Our target is a bacterial monooxygenase, or possibly one domain of it, with this sequence: MNRVSSAAGRDTGISDRTPENPVRVILWCRQPTAGPADLQAAYHEVSGRLQGTEGLLGNALWESVLDPGGWLVVSEWVSFAAFRRWEQGPEHRAATAPLRPYQDATRSRTYDLYRVRAAY

Our binder is a nanobody, and it starts out like this: QVQLQESGGGLVQAGGSLRLSCAASGSTYIYDEMTWYRQAPGKQREWVATMDSDGSTIYASSVEGRFTLSRDNAKNTVYLQMNSLKPEDTAVYYCNLGRWRAQYWGQGTQVTVSS

Folding the sequences together gives this model.
């Protein structure tokens, strides 16, 4: 999703804002040696807990085709600010706890963030 | 436009069975991921079971062994067979069909399990 930033602010009872680009959050995961079922269950539990979260546009579970056992949990947020409000809020740790055992321990970050500058 | 309609809920005694249906209309959606969630009054939405696009299934531990997903491609319908029902299964059951940002929800069907 591409959004062209507007310089205009408006305050007619609605917040004055420059449009912000969506962000995508990437969480690297690895499946257990016993197989992916527990990771998949954890993803679905987290997704149920996140339903209705302000600013969350969607999420997905991606299995790597080229790196057997590698997985991504990806989410998209209306803006970086929306993601940060949720991340800094009181519920995020409990909501995402089921996924923590599957985070890829070999990575220096638990997640990464990308601003969407163009999409078709 | 995708529309989902759940059906098959009702009142049943503990130990009984119900079969829920989630019928999709608009195009061929049964090849997408189909998930059942449930929500009781005053509680957060709880994941129940998911059928992946390849037909594989996974279940929440609270229902595994009692609930079974199946699908009928000709009818664009996924079924949740619920056996050995308990009062704790009382909830509105919702089906979800979606990819990434294009998610669709049904209106829900009430399941009430009396002791």
């Amino acid at each position: 999703m591409n959004r062209v930033s507007s310089a205009a602010g408006r305050d007619t009872g609605i917040s004055d804002r420059t449009p912000e680009n969506p962000v995508r959050v990437i969480l690297w995961c690895r499946q257990p040696t016993a197989g992916p079922a527990d990771l998949q269950a954890a993803y679905h539990e987290v997704s149920g807990r996140l339903q209705g979260t302000e600013g969350l546009l969607g999420n997905a579970l991606w299995e790597s085709v080229l790196d057997p056992g590698g997985w991504l949990v990806v989410s998209e947020w209306v803006s970086f600010a929306a993601f940060r409000r949720w991340e800094q809020g009181p519920e995020h740790r409990a909501a995402t706890a089921p996924l923590r055992p599957y985070q890829d321990a070999t990575r220096s970050r638990t997640y990464d963030l990308y601003r969407v500058r163009a999409a078709y | 436009q995708v529309q989902l309609q759940e059906s098959g809920g009702g009142l049943v005694q503990a130990g009984g069975s119900l079969r829920l249906s989630c019928a999709a209309s608009g195009s061929t959606y049964i090849y997408d991921e189909m998930t059942w969630y449930r929500q009781a009054p005053g509680k957060q939405r709880e994941w129940v079971a998911t059928m992946d696009s390849d037909g594989s299934t996974i279940y929440a531990s609270s229902v595994e062994g009692r609930f079974t997903l199946s699908r009928d491609n000709a009818k664009n319908t996924v079924y949740l067979q619920m056996n050995s029902l308990k009062p704790e299964d009382t909830a509105v059951y919702y089906c979800n069909l979606g990819r990434w940002r294009a998610q669709y929800w049904g209106q829900g069907t009430q399941v009430t399990v009396s002791s």

We number residues sequentially along each chain, without a special antibody scheme. All the structures and binding effects that follow come from calculation, and none from experiment.

The site has two parts. On the target's helical side are Gln40, Ala41, His44 and Gly48, with Gln51 in a loop just beyond. Its strands contribute Arg24, the stretch from Leu57 to Ala60, and Val74 to Glu76. The nanobody meets the helical side with its framework and its second binding loop, CDR2, and reaches the strands with CDR3. Each design is made from the running best and compared with it, beginning with the starting sequence.

## Design 1: positions 29, 33 and 98

We begin with tyrosine 29 to phenylalanine, glutamate 33 to aspartate and glycine 98 to leucine. The design is predicted to bind far worse, and it has no reliable placement on the target. Of the original residues, only Glu33 makes even a light contact, with the target's His44, so lost contacts explain little. A leucine in place of glycine could distort CDR3, but we cannot separate the three mutations.

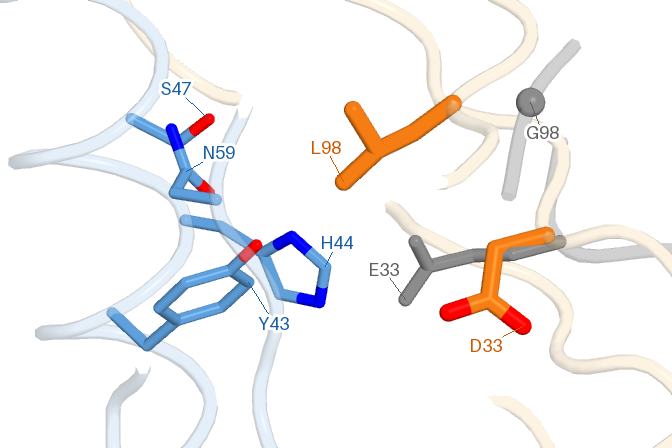
Glycine 98 to leucine and glutamate 33 to aspartate near the target's Tyr43, His44, Ser47 and Asn59, with old side chains gray, new ones orange and target residues blue. Each close-up shows one of several predicted models, with close polar atoms joined by dashes; a bond that most other predictions lack is treated as absent in the text.

## Design 2: position 50

Next comes threonine 50 to lysine, in CDR2. Predicted binding is far worse. The binder's Thr50 rests against the target's His44 and hydrogen-bonds to it, whereas the lysine variant finds no dependable docking position. A long, charged side chain is probably hard to accommodate where a small, neutral one meets the histidine ring.

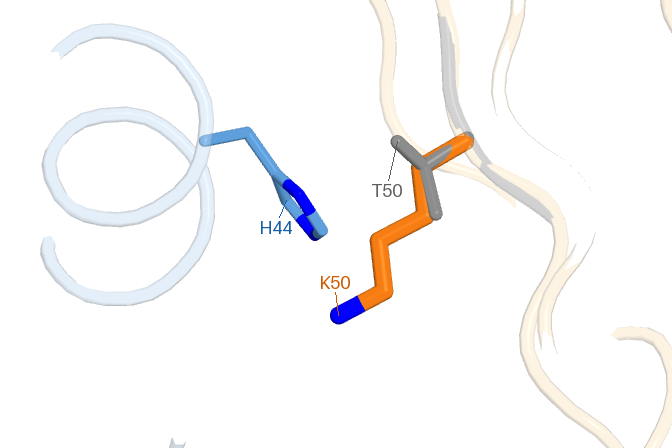
Threonine 50 to lysine, overlaid on the earlier pose, beside the target's His44.

## Design 3: positions 35, 50 and 101

Here we combine threonine 35 to asparagine, threonine 50 to isoleucine and arginine 101 to glycine. This is also predicted to bind far worse. The binder's Thr35 grazes the target's His44, and isoleucine at 50 lacks the hydroxyl that bonds to that ring. Glycine at 101 removes a side chain that lies against the target's Leu57 and forms a salt bridge, a pairing of opposite charges, with Glu76. No clear complex emerges, and any of these changes could contribute.

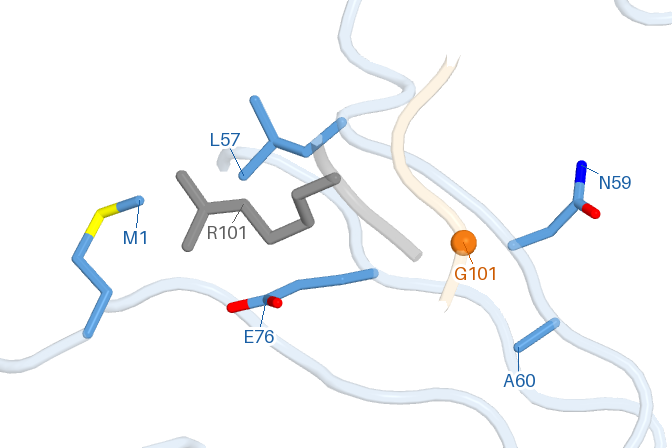
Arginine 101 to glycine, overlaid on the earlier pose, with the target's Leu57, Asn59, Ala60 and Glu76.

## Design 4: positions 50, 101 and 103

Now take threonine 50 to methionine, arginine 101 to tyrosine and glutamine 103 to arginine. Again the prediction is for far worse binding, with an uncertain arrangement of the two proteins. Methionine cannot reproduce the hydroxyl's bond to the target's His44, and tyrosine has no charge to offer Glu76. The new arginine, at a position that only brushes the target's Asn59, evidently does not compensate.

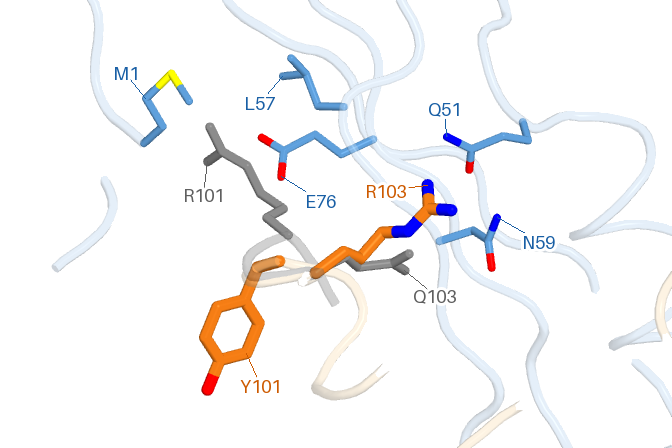
Arginine 101 to tyrosine and glutamine 103 to arginine, overlaid on the earlier pose, near the target's Gln51, Leu57, Asn59 and Glu76.

## Design 5: position 101

What about arginine 101 to leucine alone? It is predicted to bind far worse, and the binder no longer settles convincingly on the site. Leucine might seem a natural neighbor for the target's Leu57, but it cannot pair with Glu76. Putting a branched, oily group beside that carboxylate, in place of its charge partner, is a likely source of the penalty.

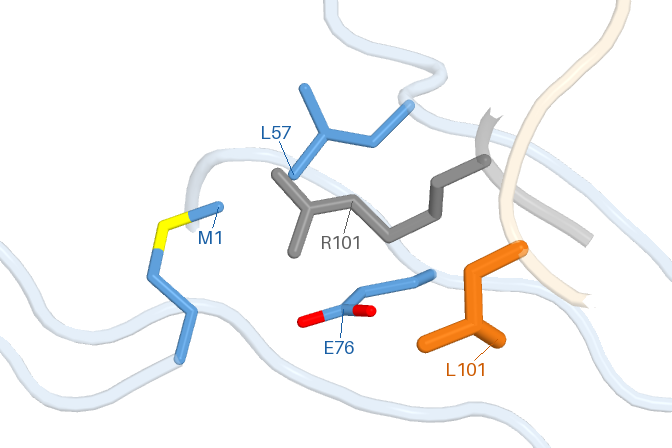
Arginine 101 to leucine, overlaid on the earlier pose, with the target's Leu57 and Glu76.

## Design 6: positions 58, 100 and 101

This design has isoleucine 58 to alanine, tryptophan 100 to tyrosine and arginine 101 to lysine. Binding is expected to be far worse. In the running best, Ile58 lies against the target's Gln40 and His44, while Trp100 spreads over the strands, including Asn59, Ala60 and Val74 to Glu76. Both side chains shrink, although lysine keeps the charge at 101. With no trustworthy model of the new complex, we cannot divide the loss among them.

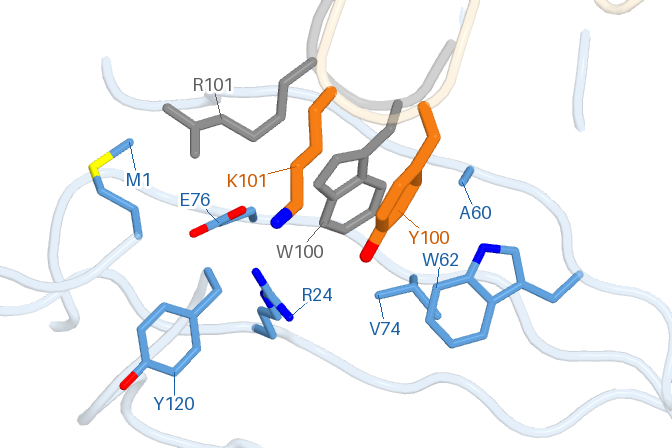
Tryptophan 100 to tyrosine and arginine 101 to lysine, overlaid on the earlier pose, among the target's Arg24, Ala60, Val74 and Glu76.

## Design 7: position 52

We turn to aspartate 52 to glutamine, in CDR2. This design is predicted to bind better. The aspartate has no lasting contact with the target, but the glutamine hydrogen-bonds to the target's Gln40. It is one carbon longer, uncharged, and able both to donate and to accept hydrogen bonds, which plausibly lets it reach and suit this polar patch. We carry Gln52 forward in the new running best.

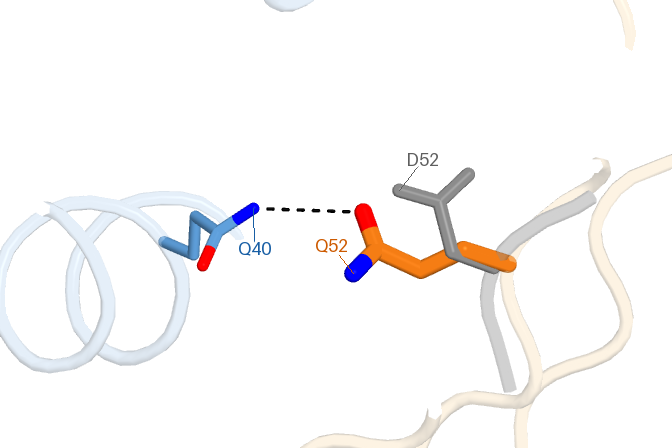
Aspartate 52 to glutamine, next to the target's Gln40.

## Design 8: positions 33, 58 and 101

Consider glutamate 33 to leucine, isoleucine 58 to leucine and arginine 101 to proline. Predicted binding is about the same. The binder's position 33 still grazes the target's His44, and Leu58 keeps Gln40 while losing His44. Proline gives up the salt bridge and only skims the target's Leu57, Gly58 and Glu76, while the binder's Trp100 gains contact with Gly58.

So the salt bridge is dispensable in at least this combination. Proline may compensate by stiffening the loop, though no design tests it alone. We keep the running best.

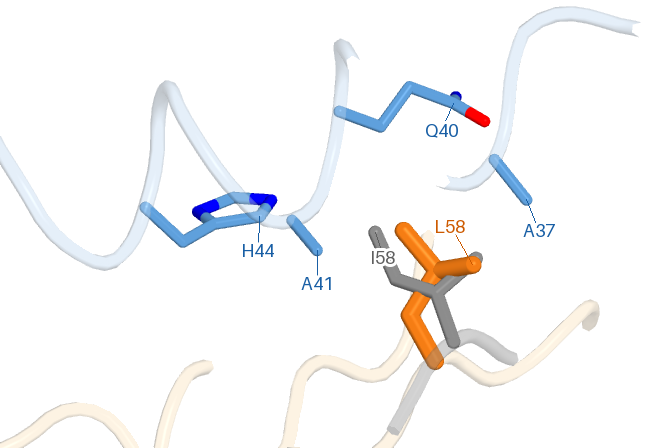
Isoleucine 58 to leucine, with the target's Ala37, Gln40, Ala41 and His44.

## Design 9: position 100

The mutation here is tryptophan 100 to lysine. The result is far worse predicted binding, without a well-defined complex. Tryptophan lays a broad, flat ring system across the target's strands. A thin, flexible lysine presumably cannot cover that surface, and it could also bring a positive charge close to the target's Arg24.

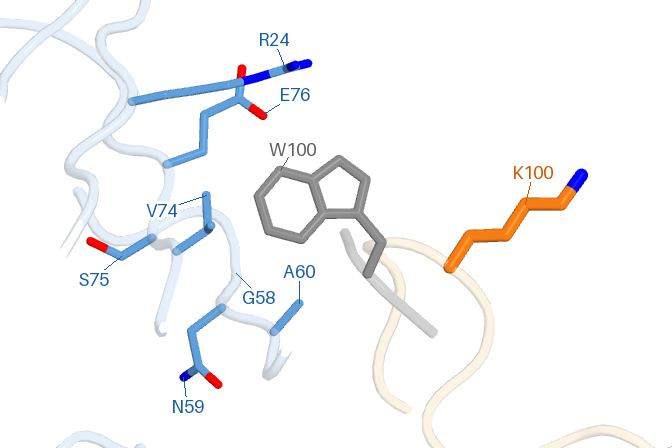
Tryptophan 100 to lysine, overlaid on the earlier pose, over the target's Arg24, Gly58 to Ala60 and Val74 to Glu76.

## Design 10: positions 52, 58 and 104

Next are glutamine 52 to isoleucine, isoleucine 58 to valine and tyrosine 104 to lysine. Together they are predicted to bind worse. The binder's Ile52 cannot hydrogen-bond to the target's Gln40 and only brushes it. The shorter Val58 trades firm contact with Gln40 and His44 for light touches on Ala37, Gln40 and Ala41. Position 104 stays clear of the target. The binder's Trp100 picks up the target's Gly58, but the looser hold on the helix probably outweighs that.

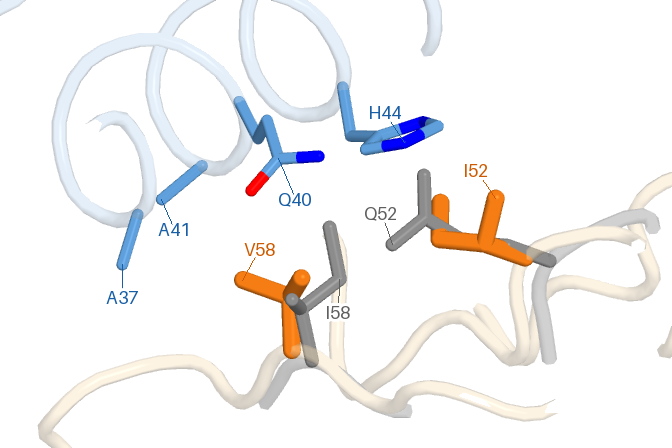
Isoleucine 58 to valine and glutamine 52 to isoleucine, facing the target's Ala37, Gln40, Ala41 and His44.

## Design 11: positions 50, 101 and 104

We now have threonine 50 to isoleucine, arginine 101 to leucine and tyrosine 104 to phenylalanine. The calculation points to far worse binding and leaves the binder's position unresolved. The group facing the target's His44 becomes larger and nonpolar, and Glu76 loses its charge partner, while Tyr104 has no steady contact to lose. Given design 5, the leucine could be enough to account for this.

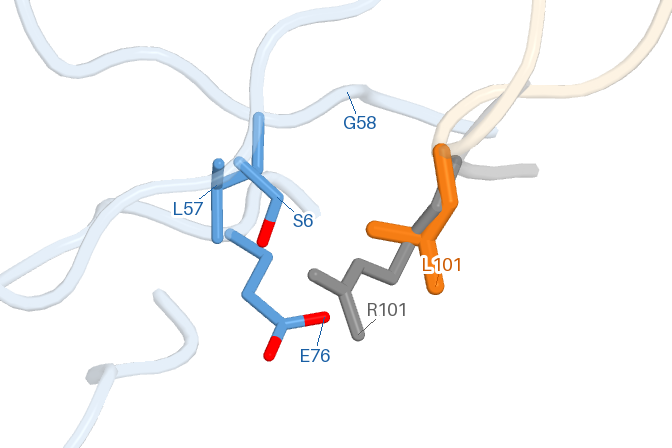
Arginine 101 to leucine, overlaid on the earlier pose, near the target's Leu57, Gly58 and Glu76.

## Design 12: position 50

With threonine 50 to asparagine, predicted binding is essentially unchanged. Asparagine sits against the target's His44 as threonine does, suggesting that another small, polar residue can fill this space. The binder's Gln52 loses its hydrogen bond to the target's Gln40 at no evident cost, so that bond may not be the whole reason glutamine helps. Thr50 stays.

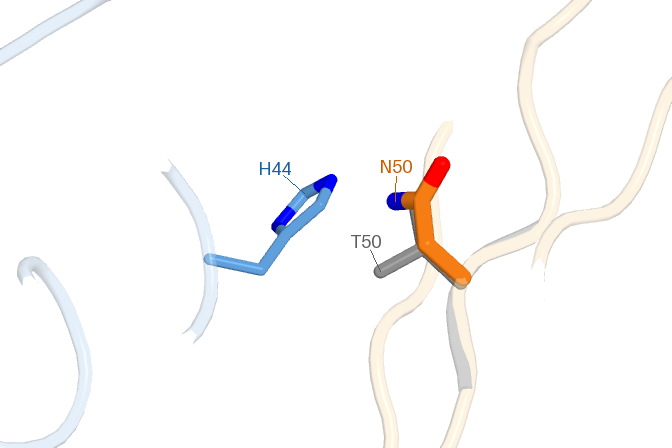
Threonine 50 to asparagine, beside the target's His44.

## Design 13: position 101

Here is arginine 101 to tyrosine on its own. It is predicted to bind far worse. The salt bridge to the target's Glu76 is no longer possible, and no credible docking takes its place. Since the design containing proline holds its ground, lost charge may be only part of the explanation. A bulky, uncharged side chain, whether tyrosine or leucine, seems to fit this spot poorly.

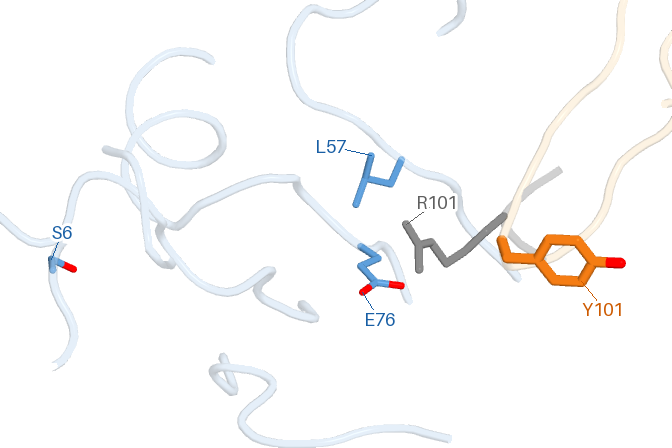
Arginine 101 to tyrosine, with the target's Ser6, Leu57 and Glu76.

## Design 14: position 104

Changing tyrosine 104 to tryptophan leaves predicted binding about where it is. Neither ring makes sustained contact with the target, so the added surface apparently has nothing to lie against. The running best keeps its tyrosine.

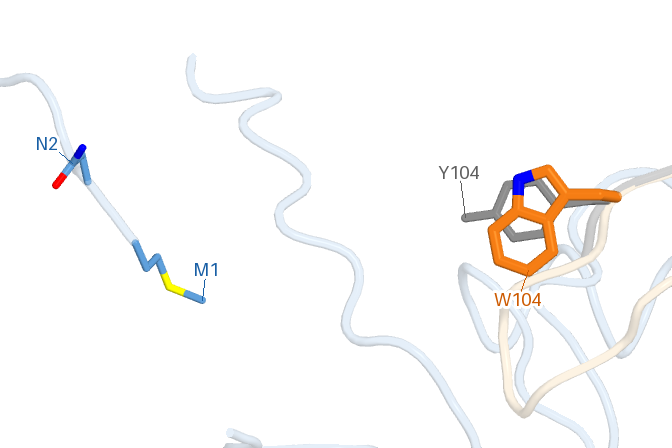
Tyrosine 104 to tryptophan, with the target's Met1 and Asn2.

## Design 15: positions 52, 58 and 104

This design brings glutamine 52 to arginine, isoleucine 58 to valine and tyrosine 104 to histidine. It is expected to bind far worse. The glutamine that bonds to the target's Gln40 becomes long and charged, and the side chain covering Gln40 and His44 gets shorter. Design 10 also has Val58 and stays docked, whereas this one cannot be placed reliably. That casts suspicion on the arginine, without isolating it.

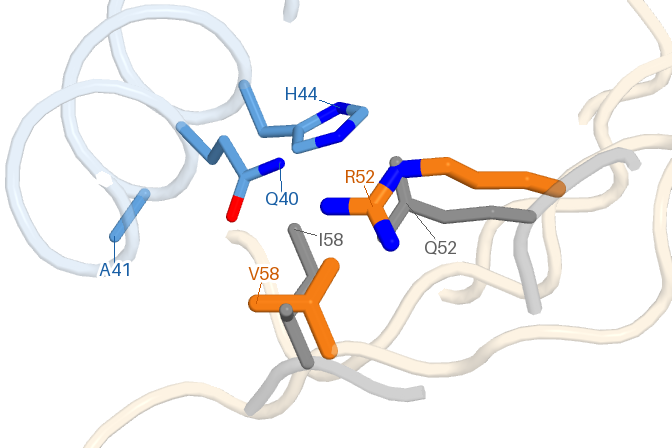
Isoleucine 58 to valine and glutamine 52 to arginine, near the target's Gln40, Ala41 and His44.

## Design 16: position 58

Now for isoleucine 58 to alanine by itself. Modelled binding is far worse, and the binder has no secure position. Alanine's methyl group is probably too short to cover the target's Gln40 and His44 as isoleucine does. This mutation could therefore be sufficient to explain design 6, which leaves that design's other two mutations unjudged.

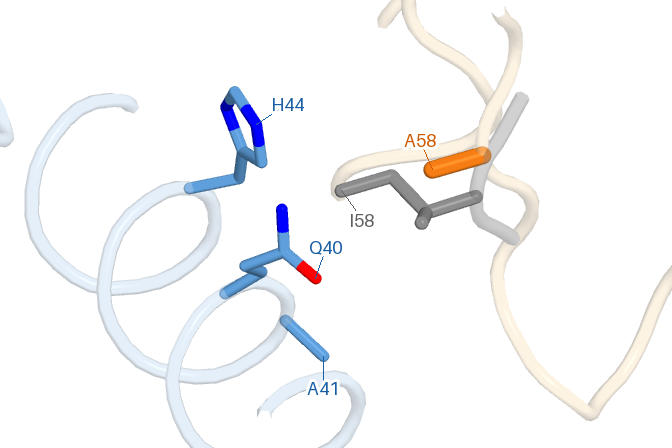
Isoleucine 58 to alanine, opposite the target's Gln40, Ala41 and His44.

## Design 17: position 50

With threonine 50 to methionine, the design is predicted to bind worse. Both residues lie against the target's His44, so the contacts alone do not explain the drop. Taking the single mutations here together, we can infer a preference for compact, neutral, polar side chains: asparagine is tolerated, the longer methionine is costly, and lysine is much more so.

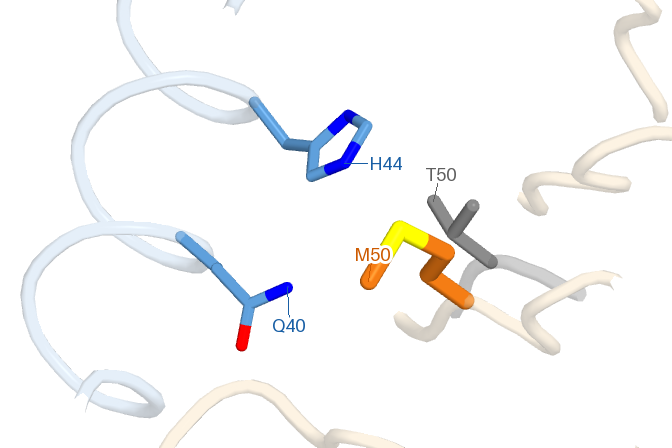
Threonine 50 to methionine, with the target's Gln40 and His44.

## Design 18: position 28

We move to CDR1 for threonine 28 to valine. The prediction is that it binds better. Neither residue has a steady contact with the target, so the interface offers no explanation. Swapping a hydroxyl for a methyl group might subtly alter the loop's shape, but that is conjecture. Val28 joins Gln52 in the running best.

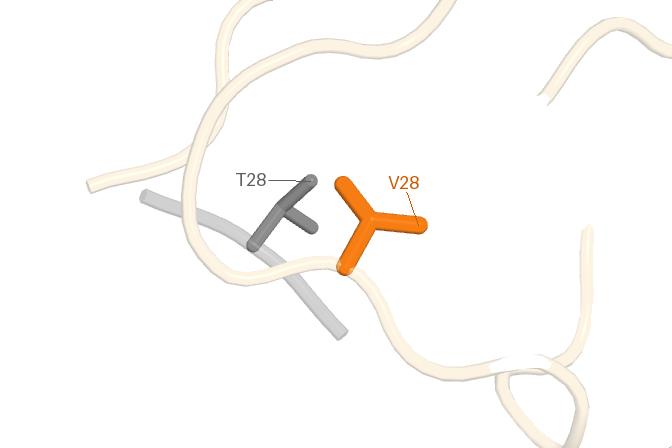
Threonine 28 to valine, with no target residue near enough to be drawn.

## Design 19: positions 33, 98 and 101

Here we make glutamate 33 to threonine, glycine 98 to alanine and arginine 101 to lysine. The combination is predicted to bind better. The binder's Thr33 gives up a faint contact with the target's His44, and Ala98, like the glycine, makes no steady contact. Lys101 preserves the salt bridge to the target's Glu76 and adds contact with Leu57, though it shares arginine's closeness to the like-charged Arg24.

The helical side rearranges too. The binder's Gln52 now lies against the target's His44 and hydrogen-bonds to it instead of Gln40, and Ile58 gains Ala37. Meanwhile, the binder's Tyr37 loses a hydrogen bond to the backbone of the target's His44, and its Arg45 leaves the target's Gln51. No single mutation can take the credit, and we keep all three.

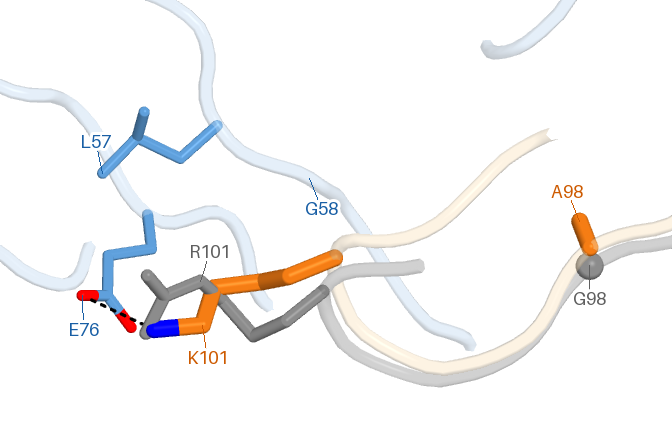
Arginine 101 to lysine and glycine 98 to alanine, with the target's Leu57, Gly58 and Glu76.

## The resulting nanobody

Design 19 is the best overall, and this is its sequence: QVQLQESGGGLVQAGGSLRLSCAASGSVYIYDTMTWYRQAPGKQREWVATMQSDGSTIYASSVEGRFTLSRDNAKNTVYLQMNSLKPEDTAVYYCNLARWKAQYWGQGTQVTVSS

It carries Val28, Thr33, Gln52, Ala98 and Lys101. It is predicted to bind far better than the starting nanobody, with a confidently modelled interface.

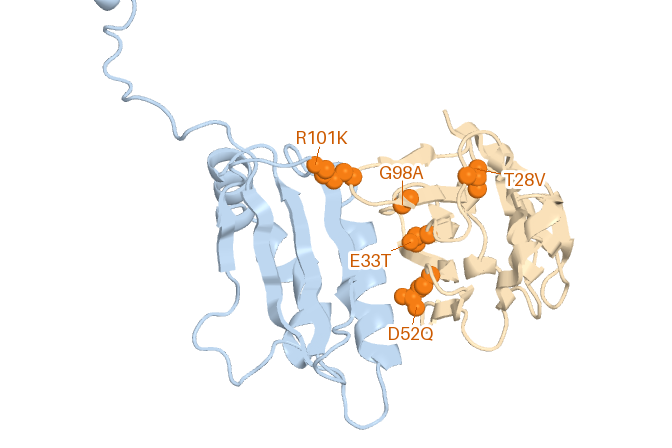
The whole final complex, with the target pale blue, the binder pale orange and the side chains that differ from the start as orange spheres.

## What this target wants

On the helical side, the predictions favor a close fit around the target's His44. That means a small, neutral, polar residue at binder position 50, a glutamine at 52 that can reach Gln40 or His44, and a full-sized hydrophobic side chain at 58, preferably isoleucine. The framework supports this, with Trp47 on the target's Ala41, His44 and Glu45, Tyr37 on Gly48, and Trp105 on Gln51, although none of these is varied here. The binder's Gln103 also hydrogen-bonds to the target's Gln51.

On the strands, the predictions favor keeping the broad ring of the binder's Trp100, with lysine or arginine at 101 to pair with the target's Glu76. Proline at 101 is tolerated in one combination. Away from direct contact, valine at 28 is favored for reasons the model leaves unclear, while a larger ring at 104 adds nothing.

The changes to avoid, by these predictions, are long side chains at 50, alanine at 58, lysine at 100, and bulky, uncharged residues such as leucine or tyrosine at 101.